Researcher: The surface this antibody Fv covers is a helix and the neighboring strands of a cupin domain protein from Betaproteobacteria.

Target sequence: MTRDEFLAALASEGFKEIVTVTREPNQSLDTHAHPFEAKALILAGELSIRAGEAEQRYQPGDVFHLPANESHAERYGPAGVTYLVGRK

Starting Fv: VH: QVQLVQSGAEVKKPGSSVKVSCKASGYTINAGSISWVRQAPGQGLEYLGIIYLIADIANYNEKFKGRVTITADKSTSTAYMELSSLRSEDTAVYYCARGPPTDDPTFGGLDVWGQGTMVTVSS VL: DVVMTQSPLSLPVTLGQPASISCRSSQSLRFDAGTSLLYWFQQRPGQSPRRLIYEASKRDSGVPDRFSGSGSGTDFTLKISRVEAEDVGVYYCMQGLRQPATFGQGTKLEIK

Predicted complex (target, then binder):
């Protein structure tokens, strides 16, 4: 997905906030949740998300989507990760 | 020739608001972004925030604690920055600058700047 | 916020001689293995800033080749190989990786 296509999706789906997130190489976040829905486009690096028993990997051009209050853990690749995220 | 043309200088009293316009010429504000940067007299550059034009969503420097609002009107190719609850410390030249309409995340922003709008806050 | 520190803050240079400006960031500006999101701007007296360099080392169109940027991670340099009278002004580095974007304090270049 291109950045313009992603931004159009955020507009059509009523997202309220956009931020750019950068995470350091080989770091992780333990299981947590947040009260907002998140939709993100990977710009650089790699991200793995574990939700329940499922784990998915995301590379540049991939989109991840987390419902509000969904418990998940995150791991970042050997070059870290940078992603553009909409929140609502 | 791509240009950003800003509204004229303003003199404001403390506690009031100012709204600065930034009109695109030579391209349309339908993609990319517009950022706002200010410069107090004799000082450096300070980033205020950005609007992503396709998403129509703004993001702000937290330092301004909800005093800044950035909007765009695509039908007129014009972006706006409104700063409320003005203080004398807000006296500055306010610039708009574009993030070009490209999908390359590393080409970056602020490649074209407006001429600046002087805002003077005095009692 | 990412702190950007420029050195020197005042740079008197003899016409035709080289100039060098340092910029350091409090956090790494690496976007990927080969790219750092560090930018250089020139502000001539009485004018708006003009972008010179993006991605630490890439010149914008119309920027003379006497301007060059280098560095990665946290340490960056802008060089002018032969200073001309039109180069008088203030030079700013900026990081665009972490929100909010932040600028260095500026380096005022003057002809001796």
């Amino acid at each position: 997905m291109t950045r313009d296509e992603f931004l159009a999706a955020l507009a059509s789906e009523g997202f309220k906030e956009i931020v750019t997130v950068t995470r350091e190489p080989n770091q992780s976040l333990d299981t947590h949740a947040h009260p907002f829905e998140a939709k993100a486009l990977i710009l650089a690096g790699e991200l793995s998300i574990r939700a329940g028993e499922a784990e998915q990997r995301y590379q540049p051009g991939d989109v991840f989507h987390l419902p509000a209050n969904e418990s998940h853990a995150e791991r970042y690749g050997p070059a870290g990760v940078t992603y553009l995220v909409g929140r609502k | 020739q791509v240009q950003l043309v800003q509204s004229g200088a303003e003199v404001k009293k403390p506690g009031s608001s100012v709204k600065v316009s930034c009109k695109a010429s030579g391209y349309t504000i339908n993609a990319g972004s517009i950022s706002w940067v200010r410069q107090a007299p004799g000082q450096g550059l300070e980033y205020l925030g950005i609007i992503y034009l396709i998403a129509d969503i703004a993001n702000y420097n937290e330092k301004f604690k909800g005093r800044v609002t950035i909007t765009a009107d695509k039908s007129t190719s014009t972006a706006y920055m409104e700063l409320s609850s003005l203080r004398s410390e807000d006296t500055a030249v306010y610039y708009c600058a574009r993030g070009p309409p490209t999908d390359d995340p590393t080409f970056g922003g602020l490649d074209v700047w407006g001429q600046g709008t002087m805002v003077t806050v005095s009692s | 916020d990412v702190v950007m520190t420029q050195s020197p803050l005042s740079l008197p240079v003899t016409l035709g001689q080289p100039a060098s400006i340092s910029c350091r960031s409090s956090q790494s500006l690496r976007f990927d293995a080969g790219t750092s999101l560090l930018y250089w701007f020139q502000q001539r007296p009485g004018q708006s800033p003009r972008r010179l360099i993006y991605e630490a080392s890439k010149r914008d169109s119309g920027v003379p080749d006497r301007f060059s940027g280098s560095g990665s991670g946290t340490d960056f340099t802008l060089k002018i190989s032969r200073v001309e009278a039109e180069d008088v002004g203030v030079y700013y580095c900026m990081q665009g990786l972490r929100q909010p974007a932040t600028f260095g304090q500026g380096t005022k270049l003057e002809i001796k």

How do the two meet?

Modeller: Binder residues carry HC or LC for the heavy or light chain, and unprefixed residues are the target's. Numbering is sequential along each chain. In CDR-H2, HC I54 and HC A55 rest on the helix around L7, while HC Y52, HC I57 and HC N59 gather at strand residue I18. CDR-H3 hydrogen-bonds to R3 in the helix. LC F31 lies against L43, A44 and T82, and CDR-L3 reaches V19, T22 and E24. All structures and outcomes here are computed predictions, with no assay behind them.

Researcher: With the starting design as the baseline, what does LC R98Q in CDR-L3 do?

Modeller: It is computed to be neutral, so the baseline stays. Arginine lies against T22 and forms a salt bridge with loop residue E24, whereas glutamine only grazes T22. That charge pair apparently contributes little, as is common when salt bridges are exposed to water.

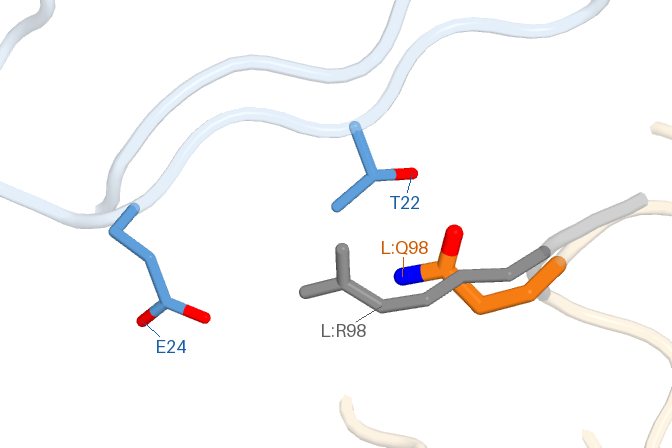
LC R98Q is shown with the old side chain in gray, the new one in orange, and target residues T22 and E24 in blue. Throughout, dashed lines are the polar contacts of just the one model drawn; the text counts only contacts that most of the models share.

Researcher: What about HC P105L/LC L97K, in CDR-H3 and CDR-L3?

Modeller: The pair is computed to be strongly unfavorable and is dropped. HC P105 lightly touches R3 and L43, and LC L97 skims T20, T22 and T82. The variant cannot be placed reliably on the target. Lost proline rigidity or the added charge could be responsible.

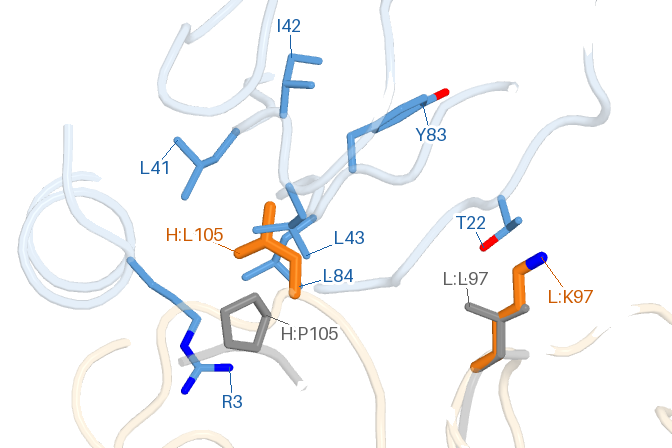
HC P105L/LC L97K is overlaid on the baseline pose near R3, T22, L43 and L84.

Researcher: And HC Y52L alone, in CDR-H2?

Modeller: This substitution is computed to be highly unfavorable, so tyrosine stays. Its ring packs against I18, and with leucine no dependable binding arrangement emerges. Hydrophobic character alone seems insufficient here, and the position may need tyrosine's reach or flat face.

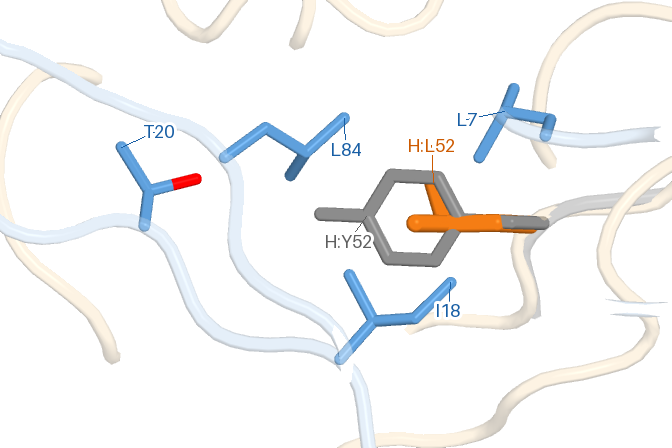
HC Y52L is superimposed on the baseline pose beside L7, I18, T20 and L84.

Researcher: How does LC Q99D in CDR-L3 fare?

Modeller: It is computed to be favorable and joins the baseline. Glutamine rests against V19, while aspartate instead hydrogen-bonds to the backbone of T20. A short carboxylate is a good acceptor for a strand's exposed backbone NH, which may explain the gain.

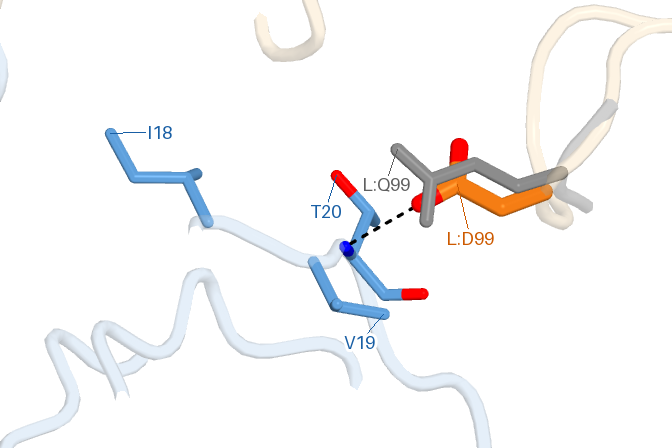
LC Q99D appears with I18, V19 and T20.

Researcher: What happens with LC D32I/LC L97F, in CDR-L1 and CDR-L3?

Modeller: Together they are computed to be very unfavorable, and neither is kept. In the baseline, LC D32 just reaches A44 and LC L97 packs against T22. The variant's placement is uncertain. The phenyl ring might crowd T22, or losing aspartate might disturb CDR-L1.

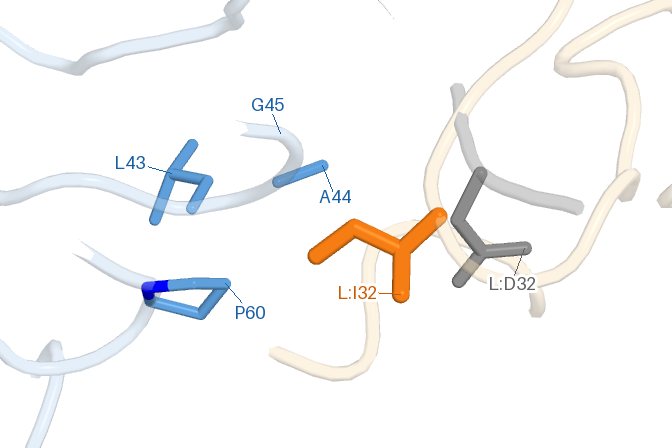
LC D32I is laid onto the baseline pose near L43, A44, G45 and P60.

Researcher: And HC N59E in CDR-H2, paired as HC N59E/LC D99G?

Modeller: That trial is computed to be strongly unfavorable, leaving the baseline intact. Where asparagine now only brushes I18, glutamate packs against V19 and T20 and hydrogen-bonds to T20, including its backbone. Glycine gives up the light chain's bond to that backbone. HC Y52 gains L7, but HC P101 loses its backbone bond to R3, and HC F107 leaves R3 and L7 for T20. The new contacts apparently fail to repay these changes.

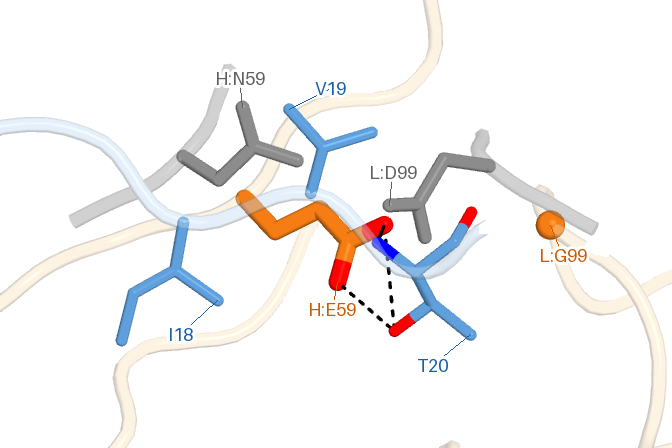
HC N59E/LC D99G is drawn with I18, V19 and T20.

Researcher: What about HC D104L/HC P105S, neighbors in CDR-H3?

Modeller: This pair is computed to be favorable, and both carry forward. HC L104 keeps the bond from its backbone to R3, while HC S105 loses proline's and only grazes R3. HC Y52 gains L7 and HC I57 gains L10 and A11, although HC I54 leaves A8 and HC F107 leaves R3 and L7. Removing a negative charge near the helix bearing D4 may help, as may a freer loop, but the two effects are not separated.

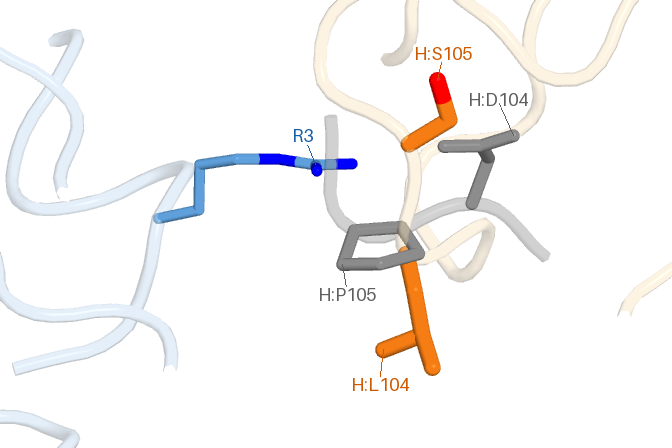
HC D104L/HC P105S is shown beside R3.

Researcher: How does HC I54A/HC F107W, in CDR-H2 and CDR-H3, compare?

Modeller: It is computed to be unfavorable and is set aside. Alanine still touches D4, as isoleucine does, but tryptophan loses phenylalanine's packing against T20. LC D99 regains its bond to the T20 backbone, absent in this baseline, yet HC Y52 loses I18, HC I57 loses L10, and HC P101 loses its bond to R3. The altered side-chain sizes may shift how the loops sit.

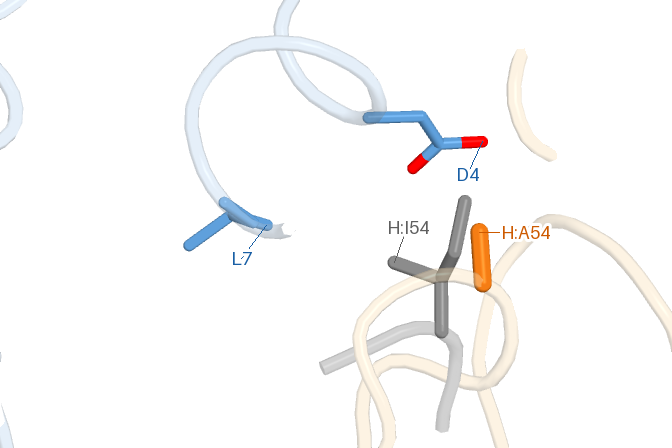
HC I54A appears beside D4 and L7.

Researcher: What does HC A55D/HC A58N do in CDR-H2?

Modeller: The combination is computed to be markedly unfavorable, so both alanines stay. HC A55 sits against L7, and HC A58 skims K16, E17 and I18. No reliable complex is predicted for the variant. Pressing a carboxylate against leucine is a plausible cost, though the asparagine may contribute.

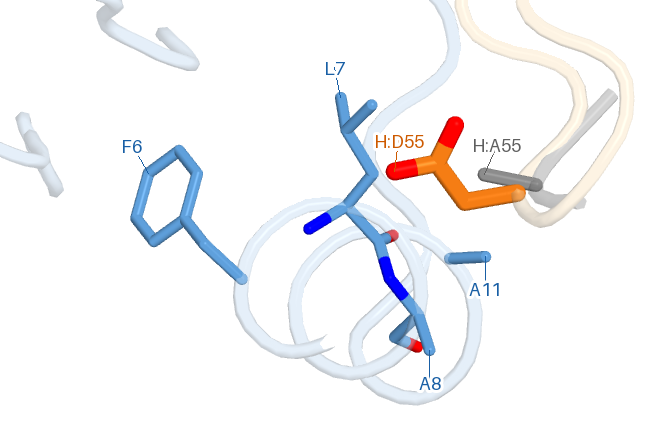
HC A55D is overlaid on the baseline pose with F6, L7, A8 and A11.

Researcher: And HC S105G/LC R30S, in CDR-H3 and CDR-L1?

Modeller: These are computed to be strongly unfavorable and are discarded. HC S105 scarcely meets R3 and LC R30 has no persistent target contact, yet the variant has no trustworthy placement. The contacts do not explain this result.

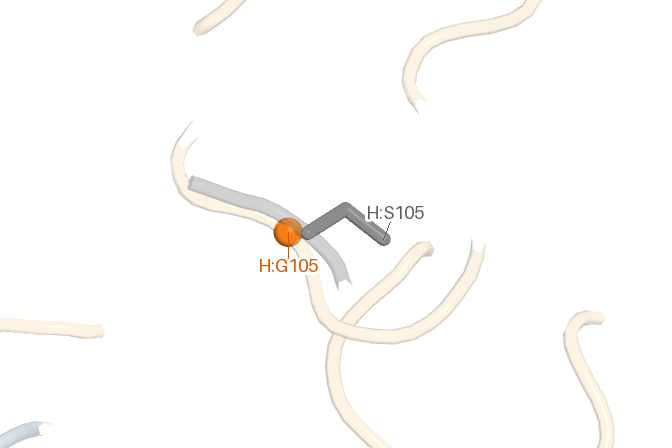
HC S105G is laid onto the baseline pose, with no target residue close enough to draw.

Researcher: What about HC N59I by itself?

Modeller: The effect is computed to be neutral, and asparagine remains. Its hydrogen bond to the I18 backbone gives way to isoleucine packing against I18. HC Y52 exchanges I18 for R3, HC A55 gains A8, and HC I57 loses L10. The gains and losses seem to balance.

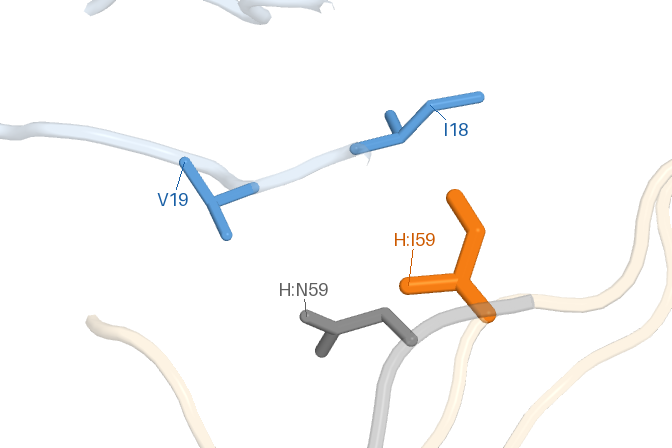
HC N59I is drawn with I18 and V19.

Researcher: How does HC Y52V/LC D99G turn out?

Modeller: It is computed to be highly unfavorable, and the baseline holds. Tyrosine spans L7 and I18, whereas LC D99 only brushes V19 and T20 here. The variant cannot be positioned with confidence. The HC Y52L result suggests that losing the ring could suffice, although LC D99G also appears in an earlier unfavorable pair.

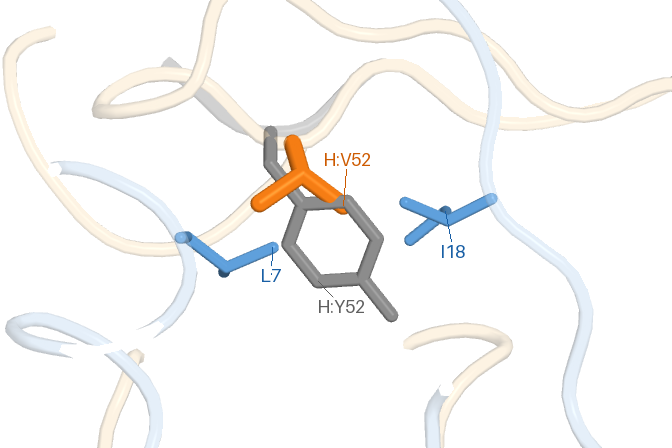
HC Y52V is superimposed on the baseline pose near L7 and I18.

Researcher: And HC I57W/LC F31H, in CDR-H2 and CDR-L1?

Modeller: That pairing is computed to be very unfavorable and goes no further. HC I57 fits against L10, A11 and I18, and LC F31 against L43 and A44. The new contacts are too uncertain to describe. Tryptophan may be too bulky between helix and strand, and histidine too polar for its hydrophobic patch.

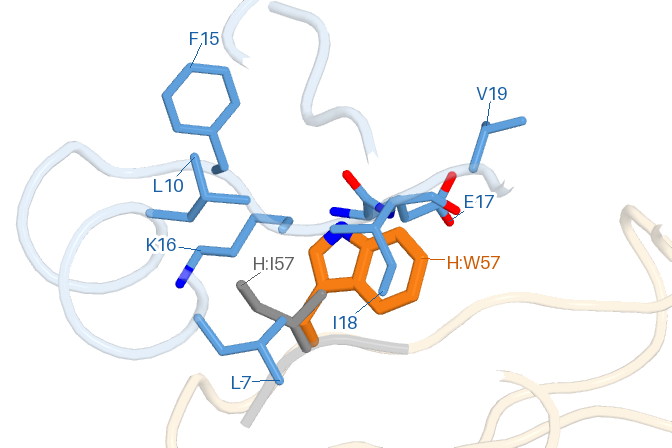
HC I57W is overlaid on the baseline pose among L7, L10, F15 and I18.

Researcher: What comes of HC A58E/LC R30W?

Modeller: They are computed to be unfavorable and are not retained. Alanine's light touch becomes backbone-to-backbone hydrogen bonding with K16 and I18. Tryptophan reaches A79 where arginine has no steady partner, and HC I57 gains L7. These added contacts do not account for the decline, which cautions against judging a design by contacts alone.

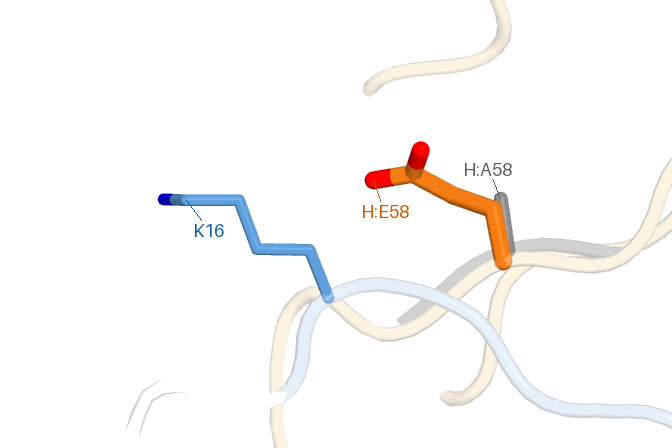
HC A58E is shown next to K16.

Researcher: What about HC N59S/HC P101R, in CDR-H2 and CDR-H3?

Modeller: This trial is computed to be strongly favorable and becomes the baseline. Serine preserves asparagine's hydrogen bond to the I18 backbone. Arginine keeps proline's backbone bond to R3 and adds a salt bridge with D4. HC I54 regains A8 and HC T106 packs against T20, while HC I57 leaves L10 and A11. Complementing the helix's negative charge is a plausible reason, but neither substitution is tested alone.

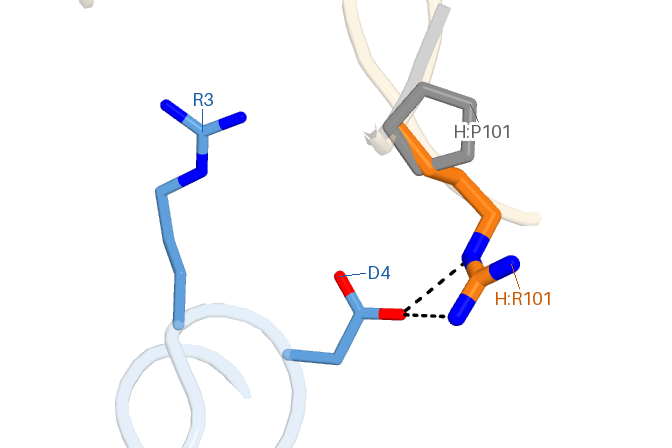
HC P101R appears with R3 and D4.

Researcher: And HC I54A/HC D103N, in the same two loops?

Modeller: The pair is computed to be unfavorable, so it is dropped. Isoleucine covers D4, L7 and A8, whereas alanine makes no lasting contact. HC N103 retains aspartate's backbone bond to R3. HC S59 gains packing against I18, but HC I57 loses E17 and HC T106 loses L84. Reduced helix coverage may be the cost, though HC I54A is never isolated.

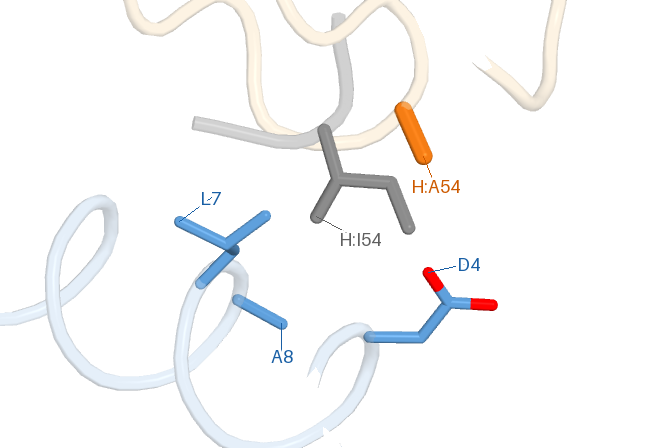
HC I54A is drawn beside D4, L7 and A8.

Researcher: How does HC I54F/HC I57Y fare?

Modeller: It is computed to be strongly unfavorable, and both isoleucines stay. HC I54 lies on the helix, and HC I57 runs along F15, K16, E17 and I18. With two aromatic replacements, the prediction finds no convincing pose, perhaps because the rings overfill the space beneath CDR-H2.

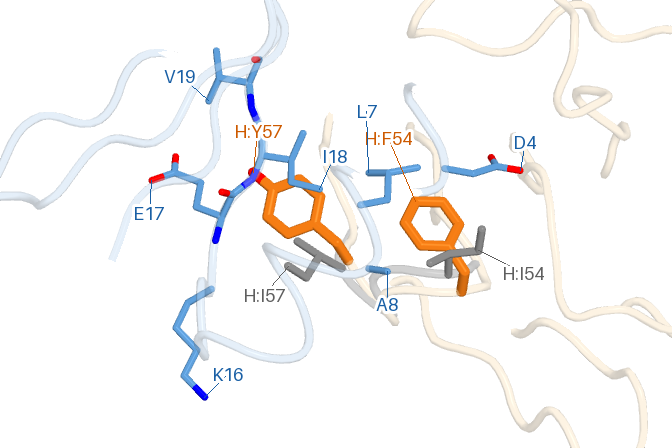
HC I54F/HC I57Y is laid onto the baseline pose near D4, L7, A8, K16, E17 and I18.

Researcher: What does HC I57L/LC F31L do?

Modeller: It is computed to be neutral, leaving the baseline unchanged. HC L57 keeps F15, K16 and I18 but loses E17. LC L31 keeps A44 and trades L43 for T82. Both sites appear to tolerate a medium-sized hydrophobic side chain, at least in combination.

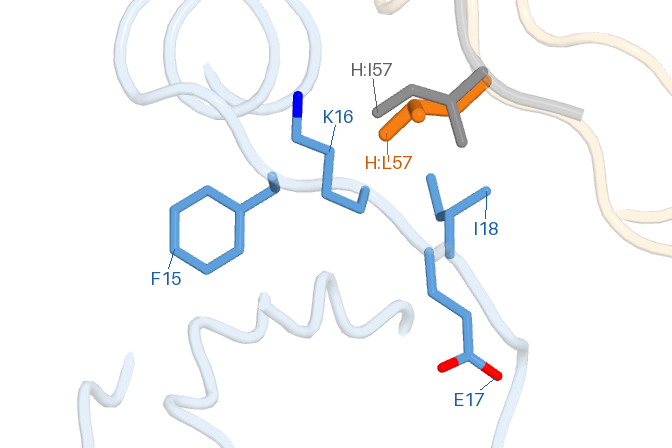
HC I57L is shown with F15, K16, E17 and I18.

Researcher: Which design ranks best overall?

Modeller: The one carrying HC N59S/HC P101R/HC D104L/HC P105S/LC Q99D, which is computed to be strongly favorable relative to the start and has a confidently predicted interface.

Its sequence: VH: QVQLVQSGAEVKKPGSSVKVSCKASGYTINAGSISWVRQAPGQGLEYLGIIYLIADIASYNEKFKGRVTITADKSTSTAYMELSSLRSEDTAVYYCARGPRTDLSTFGGLDVWGQGTMVTVSS VL: DVVMTQSPLSLPVTLGQPASISCRSSQSLRFDAGTSLLYWFQQRPGQSPRRLIYEASKRDSGVPDRFSGSGSGTDFTLKISRVEAEDVGVYYCMQGLRDPATFGQGTKLEIK

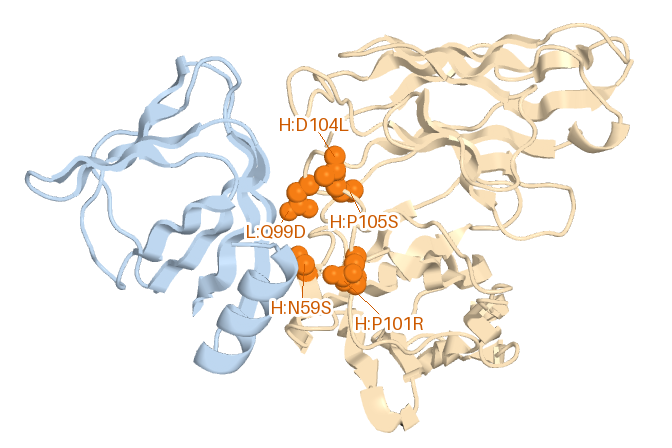
The whole final complex shows the target in pale blue and the binder in pale orange, with side chains that differ from the start as orange spheres.

Researcher: What does this target want from a binder?

Modeller: The predictions favor a hydrophobic CDR-H2 surface across L7 and I18, with tyrosine at HC 52, isoleucine at HC 54, a small alanine at HC 55, and isoleucine or leucine at HC 57. Phenylalanine or leucine at LC 31 covers the patch around A44.

Around that core, they favor CDR-H3 backbone bonds to R3 and arginine at HC 101 facing D4, alongside leucine and serine at HC 104 and HC 105. On the strands, serine at HC 59 bonds to the I18 backbone, while HC T106 and HC F107 cover T20. Aspartate is preferred to glutamine at LC 99, although its bond to T20 does not persist, and the salt bridge from LC R98 seems dispensable.

The clearest thing to avoid is a smaller aliphatic residue at HC 52. With less certainty, because the substitutions come in pairs, the predictions also disfavor aromatic bulk at HC 54 and HC 57, alanine at HC 54, charge against L7, lysine or phenylalanine at LC 97, and glycine at HC 105 or LC 99.